Minibinder mutations against a GyrI-like domain-containing protein

The site on this GyrI-like domain-containing protein from Actinomycetota posed a problem of mixed chemistry. Aromatic rings and prolines lay beside glutamates, arginines and glutamines, so a binder had to cover nonpolar surface while leaving polar groups with water or a partner.

Target sequence: MDEVERDSIDVMFIRAADDAAEFGPAFQRLEELVGTRGRKFFGAFYPREKEYHACVQVQDADDPSAVGLESGTLPGGRYLRTRIRGEPPALYERIGPTFEELLKHATPDETRPSIEFYRRQDEIDLLLPVAASNVRPAH

Starting binder sequence: MAEAMKKIFAEAVEKFSKEYIEKGASPEGVKKVVEEFTKRHEKLIDRLEKIIEDSAPFYLQLVYLPEEMKSAMRKLLEQ

This is the structural model for those sequences.
Amino acid sequence: MDEVERDSIDVMFIRAADDAAEFGPAFQRLEELVGTRGRKFFGAFYPREKEYHACVQVQDADDPSAVGLESGTLPGGRYLRTRIRGEPPALYERIGPTFEELLKHATPDETRPSIEFYRRQDEIDLLLPVAASNVRPAH
Amino acid sequence: MAEAMKKIFAEAVEKFSKEYIEKGASPEGVKKVVEEFTKRHEKLIDRLEKIIEDSAPFYLQLVYLPEEMKSAMRKLLEQ
């Protein structure tokens, strides 16, 4: 668990409700539209809107509107991060408990999403957005 | 592994079928949902067993399939 400062990330995405039943179909649709090779995938949960976005980072050749995807930006700023490693499916079951643990260490900035960055099939970054006043300065 | 995912799915079938039949969903409706999602699960497990590496969109489809099945059973109560 560590504090990170991240740049914003341009994404294209499928919008879902805050309902786990919609997450699989959203990522299925995303895979169908853009494929997976060489791509970076994210999940983004917006607590005020109660929305989940299945996201893929935009690359130079992409045209989101041409493939039927919405365009957006995952906000930059300060995040409290935990990197989890393991084999699916056990790895993915740790996502929820890991965010519960992160919430014990900081008050979230509810104007930004919590982010699941699917780095590799065996590695996920979980990022909780935090206000500056909730984080102690590094050395 | 595939075996852990098969066990998780089988347990979800048993748990959610019992729950929604007790709530008033028709047993025949629940059986049809289970048959549909079992076929979908088998295809995802077959893909998992044949592919050395896959991506997050695949794993998310597999991991969230039980929640999708649960939602389909809940919709039986709305009819």

All structures and binding effects described here were computed, and none was measured in an experiment. The 79-residue binder met the target mainly through its third helix and the loop before it. Each mutant was made from, and compared with, the best design so far.

Mutant 1 changed binder proline 57 to valine. Near the start of the third helix, the proline had rested against target Phe27, Glu31, Thr36 and Phe41. The mutation was predicted to weaken binding, and proline stayed. The mutant could not be placed reliably on the target, but a branched side chain may have been a poor substitute for the compact ring and its backbone constraint.

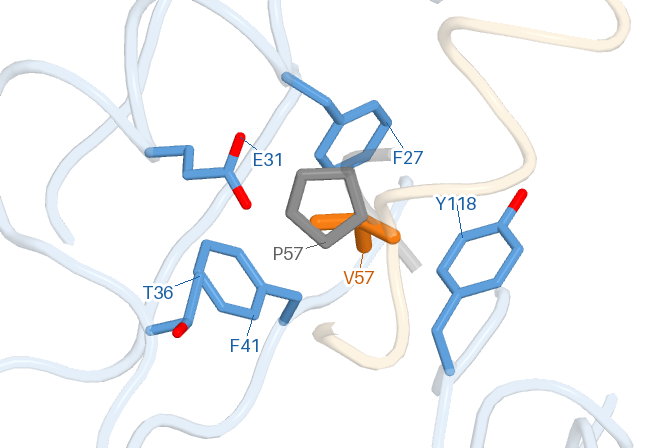
Binder proline 57 to valine beside target Phe27, Glu31, Thr36, Phe41 and Tyr118, with the old side chain gray, the new one orange and target residues blue. Dashes in these pictures mark polar contacts in a single prediction; the text goes by what most predictions agree on, which may be fewer bonds.

Mutant 2 changed binder tyrosine 59 to phenylalanine, removing the hydroxyl from a third-helix residue that touched target Pro88, Tyr92 and Gln121. This was predicted to weaken binding and was set aside. No dependable bound structure emerged. The hydroxyl possibly suited the polar surroundings of target Gln121.

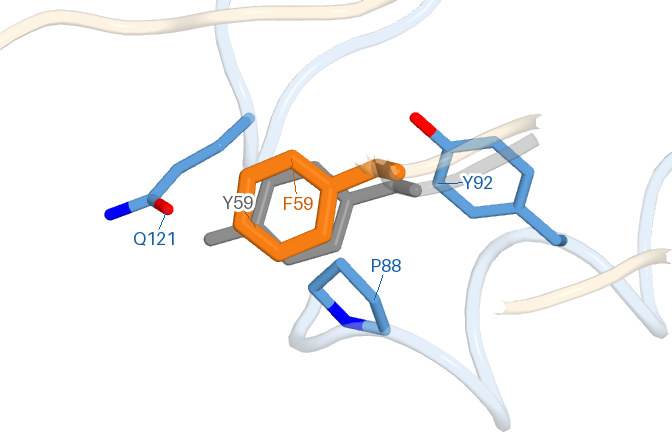
Binder tyrosine 59 to phenylalanine, with target Pro88, Tyr92 and Gln121.

Mutant 3 changed binder serine 55 to asparagine in the loop before the third helix, where serine lay against target Thr36. The mutation was predicted to strengthen binding and was carried forward. Asparagine kept the same neighbor, while binder Met5 gained contact with target Pro88 and binder Asp54 formed a hydrogen bond to the backbone of target Gln121. Asparagine may have favored a loop shape that seated other residues better.

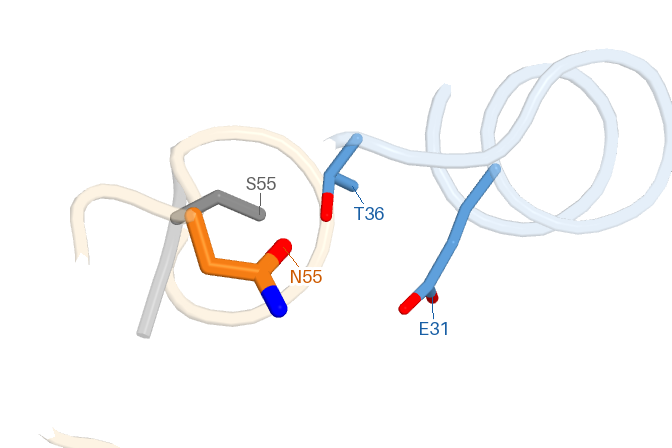
Binder serine 55 to asparagine, with target Glu31 and Thr36.

Mutant 4 changed binder tyrosine 59 to glutamine. In the best design so far, the tyrosine touched target Pro88 and Gln121 and hydrogen-bonded to the latter. Glutamine was predicted to weaken binding and was not kept. It hydrogen-bonded to target Tyr92 and the backbone of Gln121 but no longer reached Pro88, suggesting that polar bonds could not replace a broad ring.

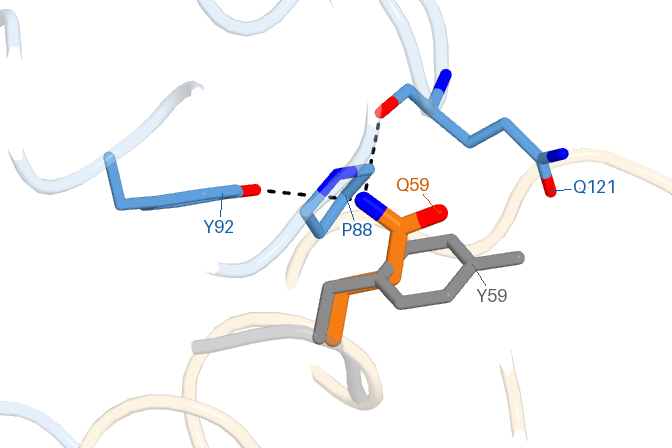
Binder tyrosine 59 to glutamine, with target Pro88, Tyr92 and Gln121.

Mutant 5 changed binder proline 57 to tyrosine, at the position surrounded by target Phe27, Glu31, Thr36 and Phe41. The substitution was predicted to weaken binding greatly, so proline remained. The modelled complex was too uncertain to give contacts. A long ring with a polar tip was probably hard to accommodate in the space proline had filled.

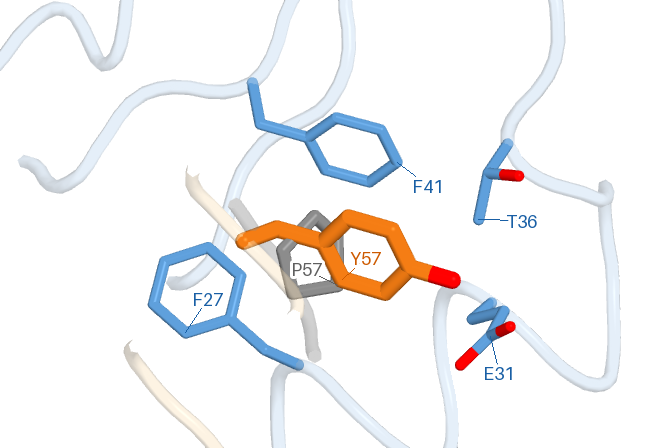
Binder proline 57 to tyrosine, with target Phe27, Glu31, Thr36 and Phe41.

Mutant 6 changed binder proline 57 to leucine, offering a flexible nonpolar side chain to the same target residues. It was predicted to weaken binding severely and was dropped. Again there was no trustworthy placement, but the result suggested that nonpolar character was not enough without proline's shape or rigidity.

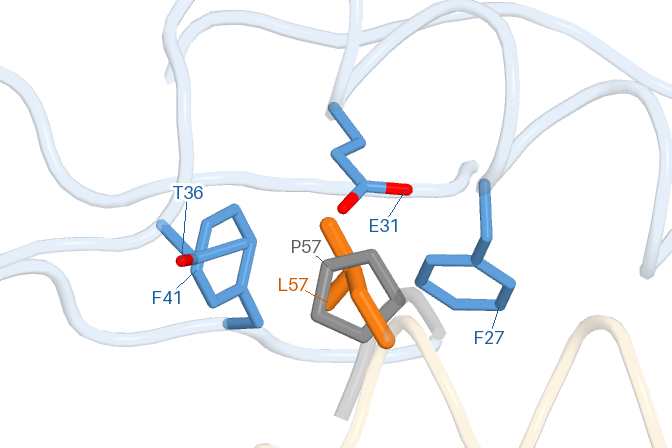
Binder proline 57 to leucine, with target Phe27, Glu31, Thr36 and Phe41.

Mutant 7 changed binder tyrosine 59 to arginine, replacing the residue that met target Pro88 and hydrogen-bonded to Gln121. The mutation was predicted to weaken binding, and tyrosine was retained. Arginine touched target Gln121 and hydrogen-bonded to Tyr92 and the backbone of Arg120. Binder Ala56 reached target Phe41, but neither binder Met5 nor the arginine touched target Pro88. As with glutamine, a flexible polar chain seemed to fit less well than tyrosine.

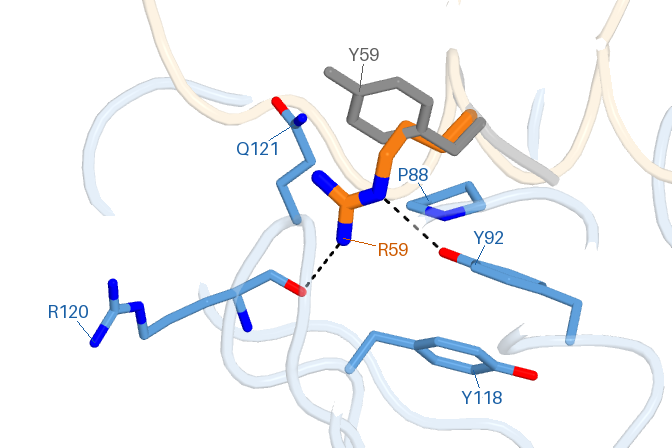
Binder tyrosine 59 to arginine, with target Pro88, Tyr92, Tyr118, Arg120 and Gln121.

Mutant 8 changed binder aspartate 54 to serine. This loop aspartate had lain against target Arg120 and hydrogen-bonded to the backbone of Gln121. Serine was predicted to weaken binding and was not adopted. It preserved that bond and touched target Gln121, but the Arg120 contact disappeared, and binder Met5 left target Pro88. Aspartate's greater reach, or its negative charge near the arginine, may have mattered.

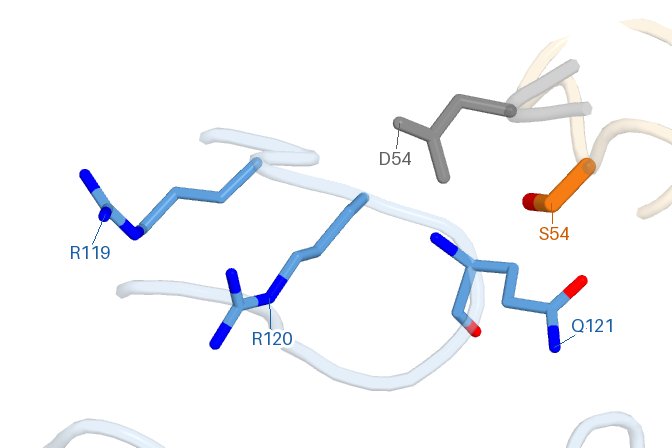
Binder aspartate 54 to serine, with target Arg119, Arg120 and Gln121.

Mutant 9 changed binder glutamate 67 to methionine, farther along the third helix, where glutamate touched target Ala20. This was predicted to weaken binding, so glutamate stayed. Methionine lay against target Tyr92 and Glu93 instead, and the binder shifted. Binder Met1 and Met5 lost their contacts with the target's Pro88 and Pro89 patch, binder Ile8 and Ala12 took their place, and binder Glu11 came close to target Glu87. The new nonpolar contact may have encouraged a poorer arrangement that brought like charges together.

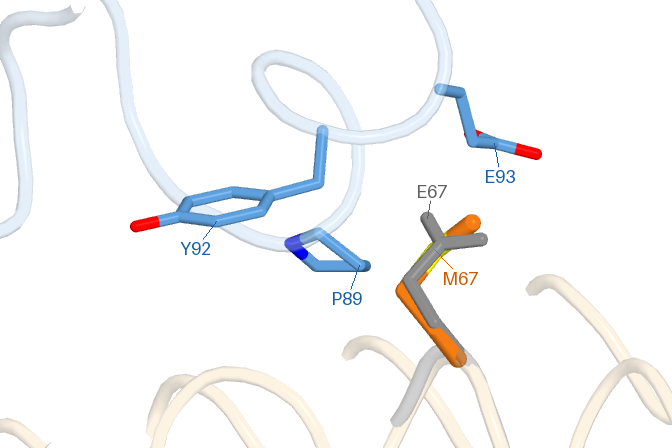
Binder glutamate 67 to methionine, with the old binder overlaid on the new pose beside target Pro89, Tyr92 and Glu93.

Mutant 10 changed binder proline 57 to phenylalanine, removing the small ring from among target Phe27, Glu31, Thr36 and Phe41. The mutation was predicted to weaken binding and was discarded. Phenylalanine kept target Phe27 and Phe41 and reached Leu30, Ala54 and Tyr118, but gave up Glu31 and Thr36. Binder Ala56 moved from target Tyr118 to Tyr92 and Gln121. Binder Ala4 gained contact with the target's proline patch, while binder Met5 and Val63 lost contacts there. Accommodating the larger ring apparently cost more than its packing returned.

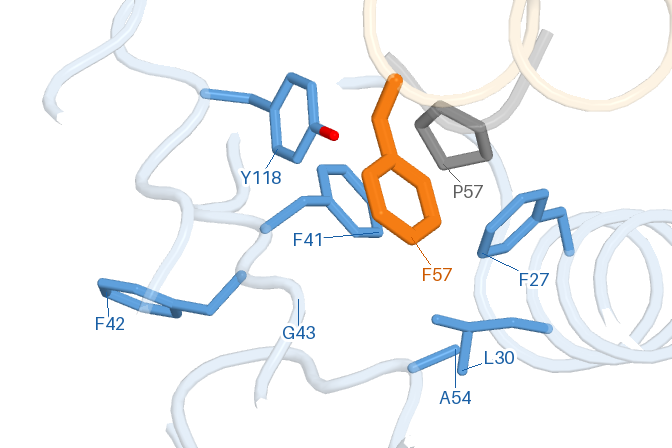
Binder proline 57 to phenylalanine, with target residues including Phe27, Leu30, Phe41, Ala54 and Tyr118.

Mutant 11 changed binder asparagine 55 to histidine at the loop position next to target Thr36. Histidine was predicted to weaken binding sharply, and asparagine was kept. The new residue still touched target Thr36, so the contacts did not explain the loss. The ring might have suited the loop's conformation poorly.

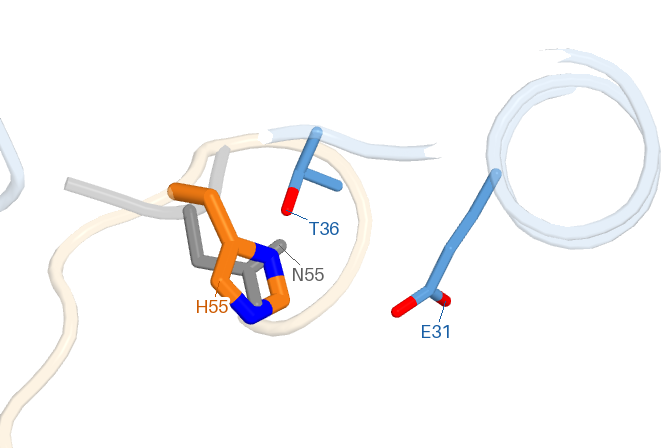
Binder asparagine 55 to histidine, with target Glu31 and Thr36.

Mutant 12 changed binder alanine 56 to isoleucine at the start of the third helix, where alanine touched target Tyr118. The mutation was predicted to strengthen binding greatly, and this became the best design so far. Isoleucine retained target Tyr118 and added Phe41 and Arg120. Binder Ala4 also reached target Pro89, although binder Tyr59 left target Pro88. The larger side chain probably filled space that a methyl group had left open beside the aromatic rings.

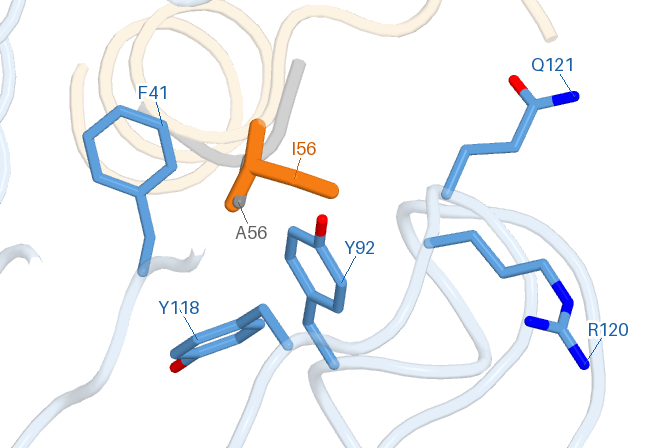
Binder alanine 56 to isoleucine, with target Phe41, Tyr92, Tyr118, Arg120 and Gln121.

Mutant 13 changed binder methionine 5 to valine. From the first helix, methionine had covered target Pro88 and Pro89. Valine was predicted to weaken binding by a wide margin and was rejected. Its contacts could not be assigned with confidence. It may have been too short to reach the prolines, and its branching close to the backbone is also less favorable in a helix.

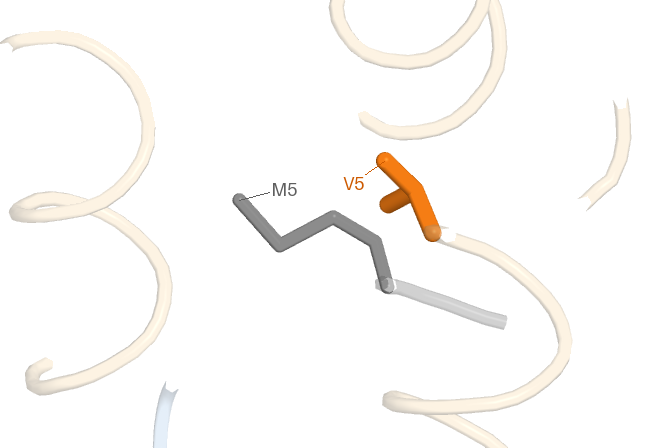
Binder methionine 5 to valine, with the old binder overlaid on the new pose and no target residue near enough to draw.

Mutant 14 changed binder phenylalanine 58 to leucine, at a third-helix position that only grazed target Glu31. This was predicted to strengthen binding and was carried forward. Leucine made no consistent target contact. Binder Met1 gained contact with target Gln121, while binder Tyr59 lost its hydrogen bond to that residue. These exchanges did not clearly explain the gain, which may have come from packing within the binder.

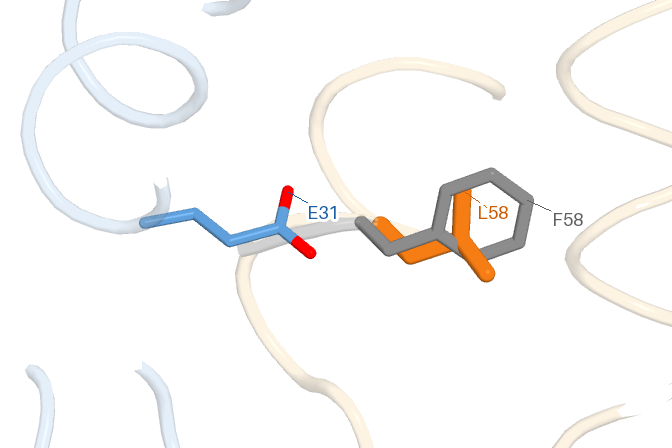
Binder phenylalanine 58 to leucine, with target Glu31.

Mutant 15 changed binder valine 63 to isoleucine, enlarging a third-helix side chain that sat against target Pro89 and Tyr92. The mutation was predicted to leave binding essentially unchanged, and valine stayed. Isoleucine had the same partners, while binder Tyr64 gained target Gly24 and binder Tyr59 lost target Tyr92. The extra carbon seemed to be tolerated without net benefit.

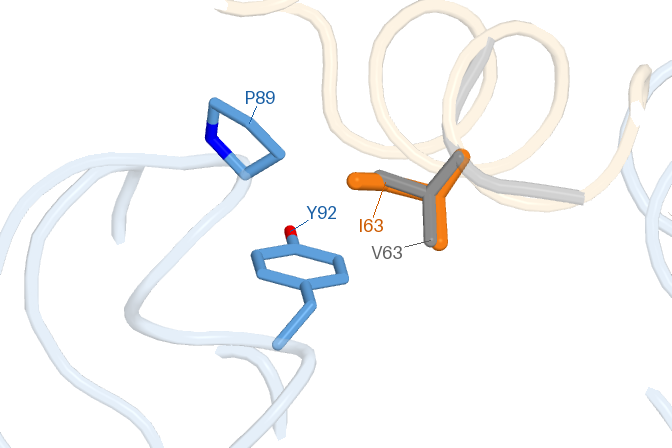
Binder valine 63 to isoleucine, with target Pro89 and Tyr92.

Mutant 16 changed binder glutamate 68 to glutamine, neutralizing a third-helix residue that lay against target Ala21 and Pro25. It was predicted to weaken binding greatly and was not kept. Glutamine held no lasting target contact, and binder Met1 lost its backbone hydrogen bond to target Glu87 along with its packing against Glu87 and Gln121. The glutamate had formed no salt bridge with the target, so its charge may have acted indirectly, through the binder's fold or orientation.

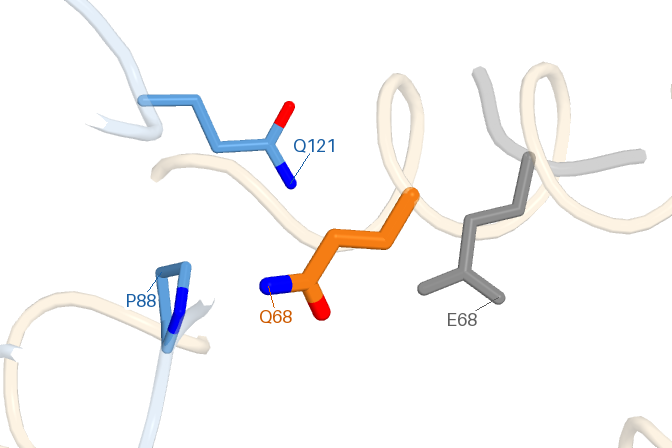
Binder glutamate 68 to glutamine, with the old binder overlaid on the new pose beside target Pro88 and Gln121.

The best design overall was mutant 14, which combined serine 55 to asparagine, alanine 56 to isoleucine and phenylalanine 58 to leucine. Together these mutations were predicted to strengthen binding greatly over the start, and the interface was modelled with confidence.

Final binder sequence: MAEAMKKIFAEAVEKFSKEYIEKGASPEGVKKVVEEFTKRHEKLIDRLEKIIEDNIPLYLQLVYLPEEMKSAMRKLLEQ

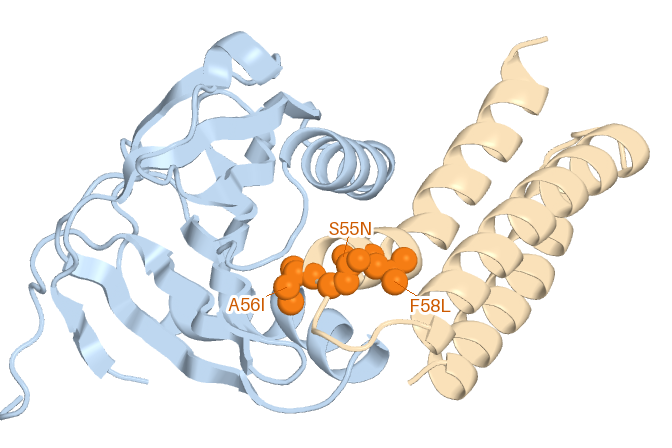
The whole final complex, with the target pale blue, the binder pale orange and side chains that differ from the start as orange spheres.

The predictions favored a closely fitted nonpolar center on the binder's third helix. Position 56 did better with isoleucine's bulk against target Phe41, Tyr118 and Arg120, whereas position 57 preferred proline to every replacement tried. Position 59 favored tyrosine, with both ring and hydroxyl, beside target Tyr92 and Gln121, and position 63 accepted valine or isoleucine. Binder Leu60 and Tyr64 covered further aromatic surface but were never varied. The target's Pro88 and Pro89 were better served by methionine than valine at binder position 5, and leucine was preferred to phenylalanine at position 58, away from steady contact.

Around that center, the predictions favored particular polar residues on the binder: Asp54 bonding to the backbone of target Gln121, Asn55, which hydrogen-bonded to target Glu31 in the final model, and Glu67 and Glu68 beside target Ala20, Ala21 and Pro25. Salt bridges from binder Arg47 to target Glu31 and from binder Glu53 to target Arg37 were present but untested. The predictions argued against histidine at binder position 55, against the neutral replacements tried at positions 54, 67 and 68, and against trading Pro57 or Tyr59 for a residue merely because it offered more packing or more hydrogen bonds.